Designing a minibinder against a bacterial HPt domain-containing protein

Target sequence: MSEMTRESVLHDMQEAADRMGLDLEDLQEMIVDVLDDFQEKVKQLQEALNTGDHSTVKAISHDIKGAAANYGLELPSQLASEVEKDFEGQPLEAAKKLVAVVETLCGLNLDQE

Starting binder: EEDVEEIVRRFLRRAEESDDPSEDINVFFEIVQELKEIMSREELREALRMLIQVFREMRRRRRAR

Structure prediction before any mutation:
Amino acid sequence: MSEMTRESVLHDMQEAADRMGLDLEDLQEMIVDVLDDFQEKVKQLQEALNTGDHSTVKAISHDIKGAAANYGLELPSQLASEVEKDFEGQPLEAAKKLVAVVETLCGLNLDQE
Amino acid sequence: EEDVEEIVRRFLRRAEESDDPSEDINVFFEIVQELKEIMSREELREALRMLIQVFREMRRRRRAR
Repeated sequence: MSEMTRESVLHDMQEAADRMGLDLEDLQEMIVDVLDDFQEKVKQLQEALNTGDHSTVKAISHDIKGAAANYGLELPSQLASEVEKDFEGQPLEAAKKLVAVVETLCGLNLDQE
Repeated sequence: EEDVEEIVRRFLRRAEESDDPSEDINVFFEIVQELKEIMSREELREALRMLIQVFREMRRRRRAR
């Protein structure tokens, strides 16, 4: 949480844009739709965790991991990778953190000032 | 040679055949990587705007079902 500021996230998005041959502005046009999708997915992830549907948990976390990595969003990608590994016998703390991180990203106004 | 519209249409067809909306985001990034090898920067920006609209349309269609 202390690592995720608007500035640090935009810096990471700039590096991702450079890797893709794009401008940061191009990624900023998409970020709202990507985060909206992540919000839907973390909601589904929570429901799958509550019902013990491990197959759905793994599928959703795998998708978030890949999309976040492409966008340079390393922290949510890392947390999604941890959720994918399935922690036996305990609440999935990584999943709770992933939900909080997605909510934080939505509050940073990453699409513009 | 495929132009921007043809590639976007290929993306849309693949998305309509999938019931998994998360695949659409990852397919989007695959298409972007392909396009950057054959387009100018300005053409790529135009393509991104088209792809964003496709992505929004796919999400809307799935919610309507």

All structures here are computed, so every effect on binding is a prediction rather than a measurement.

Q: The starting binder is our reference. Its F29 lies against target M20, N70 and Y71, its Q33 grazes M20, and its K36 touches M20 and hydrogen-bonds to the R19 backbone. Is F29Y+Q33Y+K36S predicted to bind more tightly?

A: No; predicted binding is weaker. The variant cannot be placed reliably on the target, so its contacts offer no explanation.

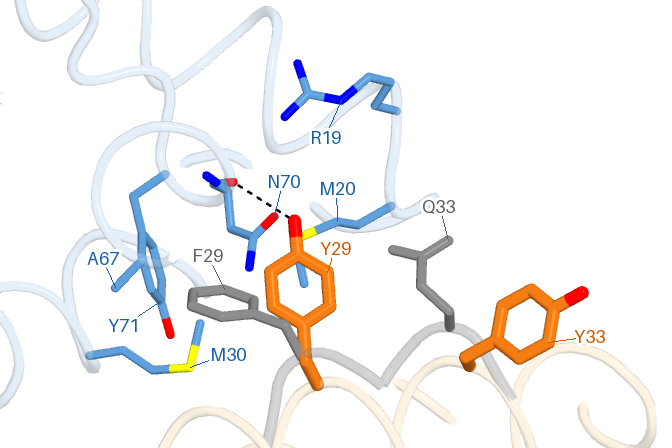
Binder F29Y+Q33Y near target M20, N70 and Y71, with old side chains gray, new ones orange and target residues blue. In every panel, a dashed line is a polar contact in that particular model; the text follows the consensus of the predictions, so the two can differ.

Q: Binder R59, on helix 3, forms salt bridges with target D36 and D37. Is R59K a predicted gain, loss or neutral change?

A: Neutral. Lysine keeps the charge, but the pose is too uncertain to say whether the bridges survive.

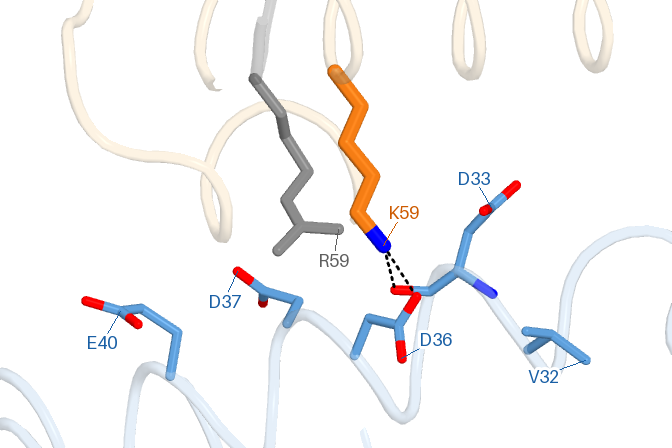
R59K near target D33, D36 and D37.

Q: Binder D20, in a loop, sits near the like charge of target D63, while I25, on helix 2, skims target D37 and A67. Is binding predicted to be better with D20S+I25V?

A: Yes, better, and both carry forward. S20 hydrogen-bonds to target D37 and K41, and V25 nestles against target V34 and Y71. Relieved repulsion and a snugger fit may both help, although binder E23 now approaches target D63.

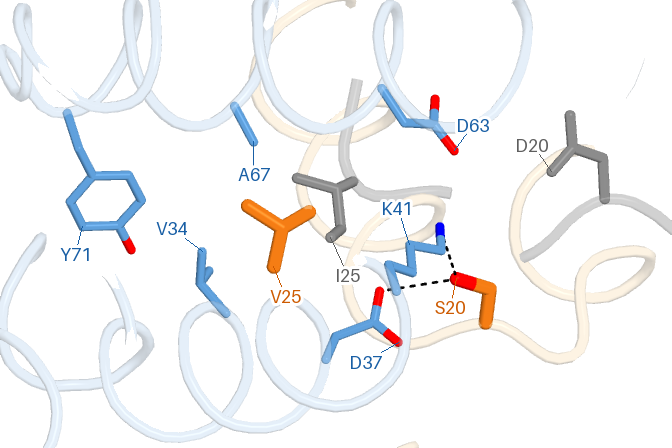
D20S+I25V with target V34, D37, K41, D63 and Y71.

Q: Binder N26 hydrogen-bonds to target D63 and the backbone of D63 and A67. Imagine the reference with only N26F. How would its predicted affinity compare?

A: It is lower. F26 finds no lasting contact. The ring cannot make the amide's hydrogen bonds and is probably too bulky to lie so near the target's backbone.

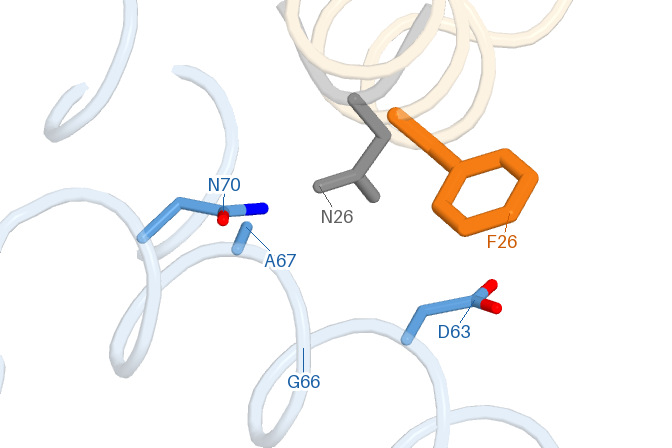
N26F beside target D63, G66, A67 and N70.

Q: Binder P21 touches target D37, K36 bonds to the target's R19 backbone, and L48 meets target L22. What do you predict P21A+K36R+L48V does to engagement?

A: Probably much stronger engagement, and this becomes the reference. On the target, A21 reaches D33 as well as D37, R36 bonds to the backbone of R19 and M20, and V48 touches L22 and D26. Smaller side chains may let the helices settle closer, and arginine offers more hydrogen-bond donors, but the credit is shared.

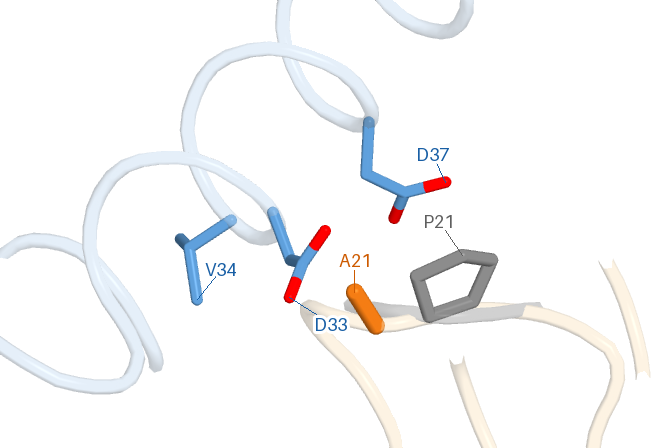
P21A beside target D33, V34 and D37.

Q: Binder I52 rests on target D26, E29 and M30, and R63 pairs with target D33. Should I52V+R63Y bind more tightly than the reference?

A: No, predicted binding is essentially unchanged, so the reference stays. V52 keeps the same partners, while Y63 loses the salt bridge, suggesting that this bridge contributes little.

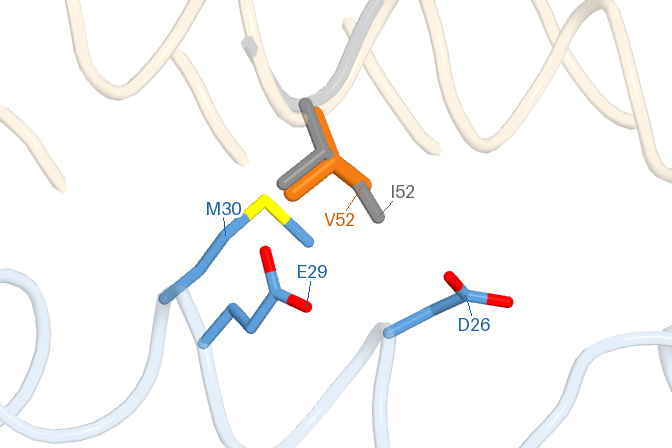
I52V against target D26, E29 and M30.

Q: Binder A21 touches target D33 and D37; F29 covers target M20, L27, N70 and Y71; V48 meets target L22 and D26. In prediction, is A21P+F29A+V48E a gain, a loss or neutral?

A: A large loss. The binder shifts, and its S20 loses its hydrogen bonds. P21 only brushes the target, A29 reaches just target M20 and L22, and E48 faces the like charge of target D26. Lost aromatic bulk and added repulsion are plausible causes.

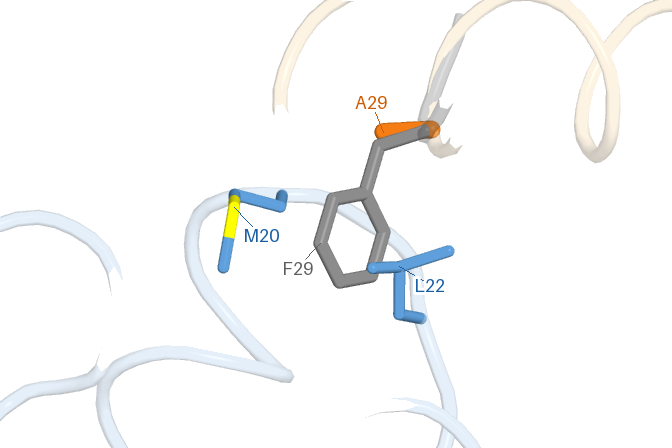
F29A near target M20 and L22, with the old binder laid onto the new pose.

Q: Binder R59 now leans on target D33 without a salt bridge. Is the target expected to be bound better with R59N?

A: Yes, better, and N59 is kept. It still touches target D33, while binder V25 gains target A67 and binder V32 gains target L22. Perhaps a shorter side chain lets the whole face seat better.

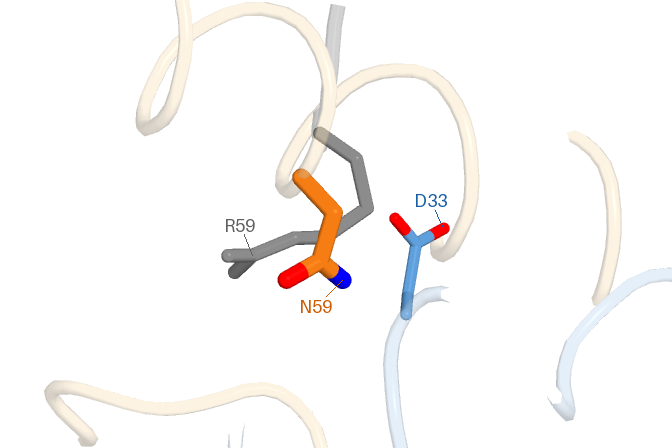
R59N beside target D33.

Q: Binder V25 sits among target M30, V34, A67 and Y71, and R63 pairs with target D33 and D36. How would the modelled affinity of V25D+R63K compare?

A: It is far lower than the reference's. D25 keeps only target Y71, now with a hydrogen bond, K63 disengages, and binder S22 and N26 lose their bonds to target D63. Burying a charge in a nonpolar hollow is the likely cost, though this trial does not isolate it.

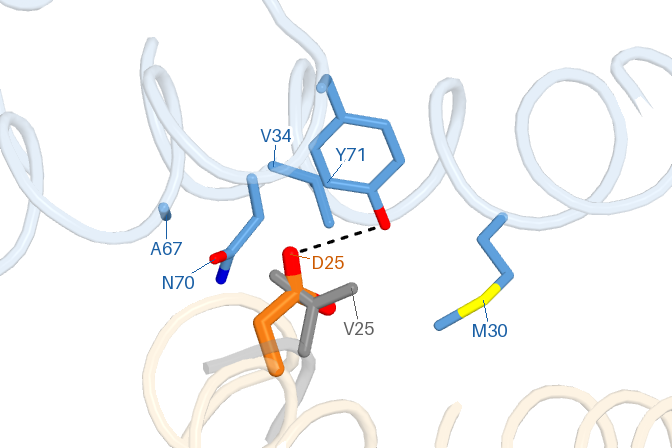
V25D among target M30, V34, A67 and Y71.

Q: Binder F28 touches target L22 and M30. Binder R36 touches target M20 and bonds to the R19 backbone, while R41 bonds to the target's G21 backbone and pairs with D23. What follows from F28M+R36K+R41M?

A: Probably weaker engagement. M28 loses target L22, K36 loses target M20, and M41 merely touches target G21. Each gives up something around the target's G21–D23 loop, which may loosen that end.

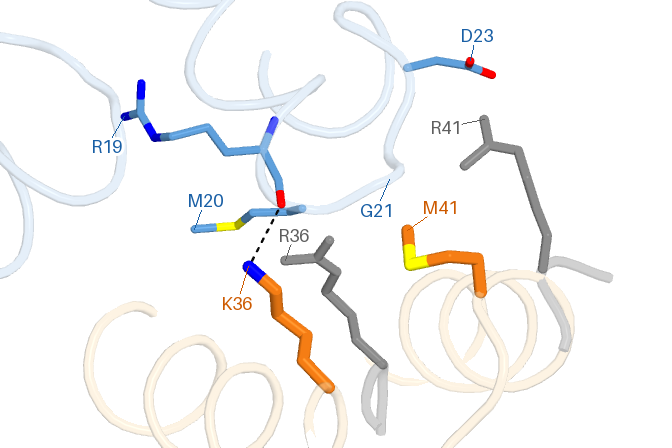
R36K+R41M with target R19, M20, G21 and D23.

Q: Binder V25 fills the hollow by target M30, V34, A67 and Y71, while N26 hydrogen-bonds to target D63, A67 and N70. Does V25A+N26V bind more tightly in the model?

A: No; it binds more weakly. A25 hardly reaches the hollow's walls, and V26 only touches target A67. Underfilling and lost hydrogen bonds could each contribute.

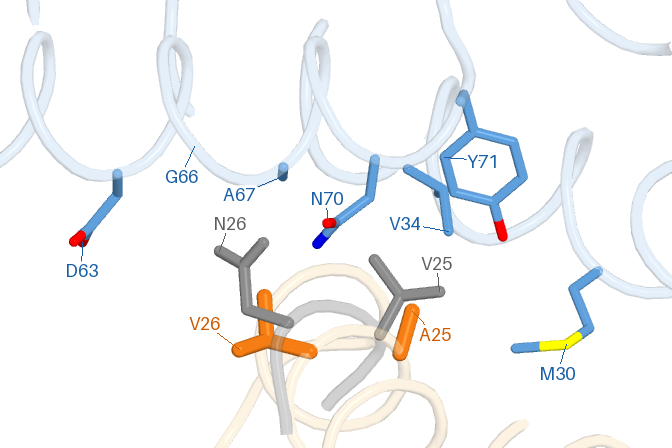
V25A+N26V with target M30, V34, D63, A67, N70 and Y71.

Q: Binder Q33 touches target M20, and L44, on helix 3, scarcely reaches target M20 and G21. Would you label Q33R+L44F gain, loss or neutral?

A: A predicted gain, and both are retained. R33 adds a hydrogen bond to target N70, F44 covers target G21 and L22, and binder R45 gains a salt bridge to target D26. Larger side chains seem to span gaps here.

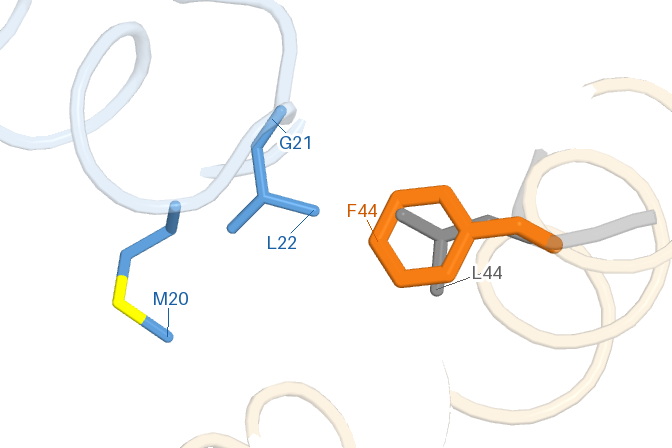
L44F over target M20, G21 and L22.

Q: Binder S22 hydrogen-bonds to target D37, K41 and D63 and touches F38; binder L51 has no regular partner. Does S22T+L51M give better predicted binding?

A: Yes, better, making a new reference. T22 keeps the bonds to target D37 and lies against F38 and D63, without bonding to K41 or D63. M51 stays off the target. Threonine's extra methyl may improve the fit, but the contacts do not clearly explain the gain.

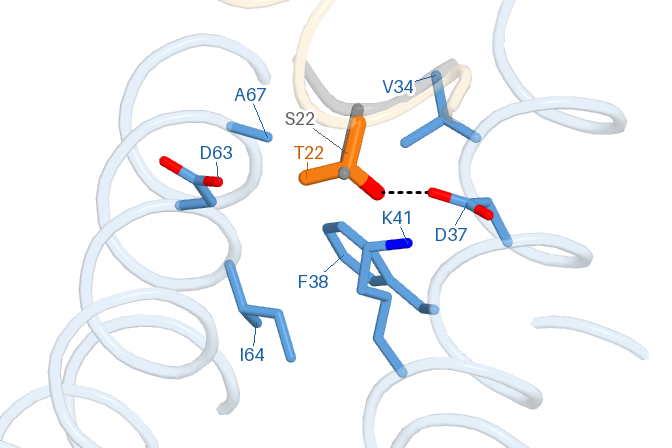
S22T with target D37, F38, K41 and D63.

Q: Binder E23 sits near the like charge of target D63, and R63 pairs with target D33. Imagine E23Q+R63K: how would affinity compare?

A: Predicted affinity is comparable, so neither is adopted. Q23 hydrogen-bonds to target D63, and K63 pairs with target D33 and D36. These charges may be too exposed to water to matter much.

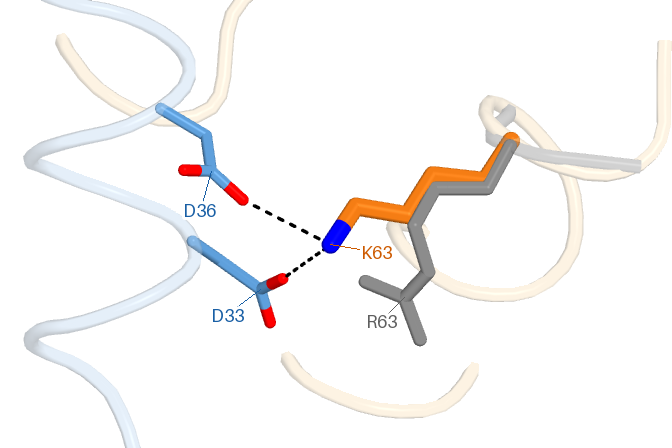
R63K near target D33 and D36.

Q: Binder N26 touches target A67 and hydrogen-bonds to N70 and the D63 and A67 backbone. What do you predict for engagement with N26Q?

A: Probably no change, and N26 stays. Q26 lies against target G66 and A67 without those bonds, while binder V25 regains target Y71. The added contact may offset their loss.

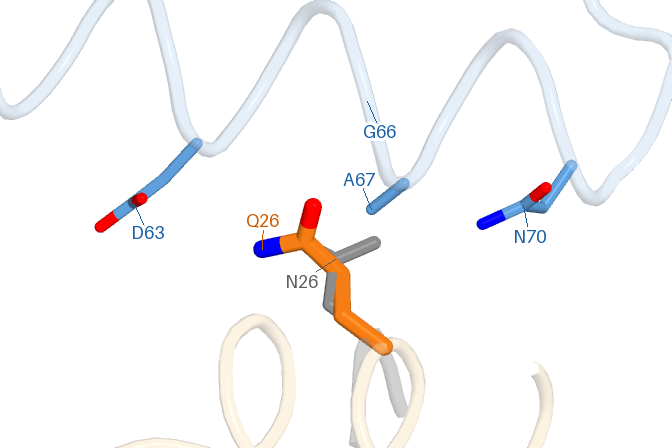
N26Q beside target D63, G66, A67 and N70.

Q: Binder N26 has those same partners, and R45 pairs with target D23 and D26. Is N26Q+R45K expected to bind more tightly?

A: No, it is essentially unchanged and is set aside. Here Q26 bonds to target N70 and the A67 backbone, while K45 pairs only with target D23. The bridge to target D26 appears dispensable.

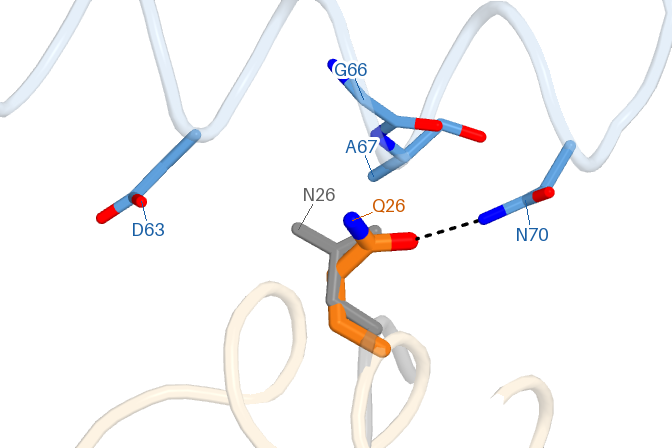
N26Q with target G66, A67 and N70.

Q: Binder I7, on helix 1, and A47, on helix 3, make no sustained target contact, while N26 bonds to target D63, A67 and N70. Is I7L+N26Q+A47S a predicted gain, loss or neutral change?

A: A loss. Q26 touches target G66 and A67, while L7 and S47 remain uninvolved, so contacts do not explain it. Since N26Q alone is neutral, the others may disturb the binder's fold.

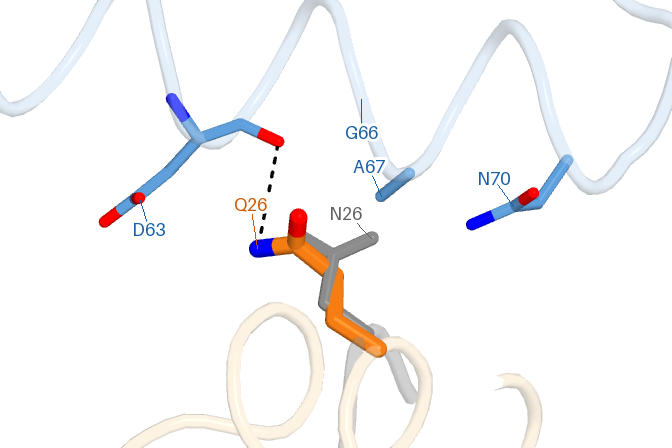
N26Q near target D63, G66 and A67.

Q: Binder E17, on helix 1, has no stable target partner, and N26 again bonds to target D63, A67 and N70. Is predicted binding better with E17A+N26Q?

A: No, about the same. A17 stays clear of the target, and Q26 bonds to target A67 and N70, so the longer amide again seems an even trade.

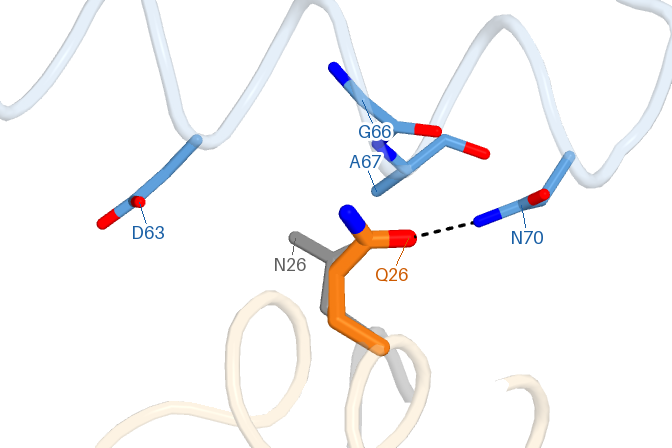
N26Q alongside target A67 and N70.

The best design carries D20S+P21A+S22T+I25V+Q33R+K36R+L44F+L48V+L51M+R59N. It has a confidently modelled interface and is predicted to bind far better than the start.

Final binder: EEDVEEIVRRFLRRAEESDSATEDVNVFFEIVRELREIMSREEFREAVRMMIQVFREMNRRRRAR

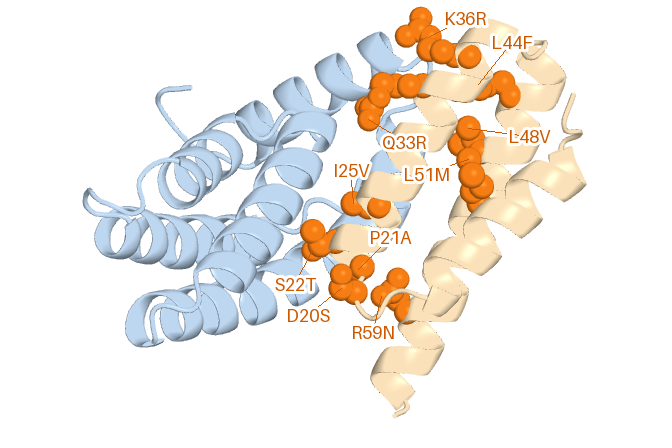
The final complex, with the target pale blue, the binder pale orange and side chains that differ from the start as orange spheres.

What does this target want? The predictions favor a close nonpolar fit from binder helices 2 and 3: valine at 25 in the hollow by target M30, V34 and A67, phenylalanines at 28, 29 and 44 around target M20, L22, M30 and Y71, and aliphatic side chains at 48 and 52. They favor small residues at binder 20 to 22 near target D37, an amide at 26 beside target A67, and arginines at 33, 36 and 41 to reach target N70 and the R19–G21 backbone. At binder 59 a short amide beats arginine, and the outlying charges at 23 and 63 seem to matter little.

The predictions argue against a ring at binder 26. With less certainty, because these substitutions come in groups, they also disfavor acids at 20, 25 and 48, proline at 21, and shrinking 25 or 29 to alanine.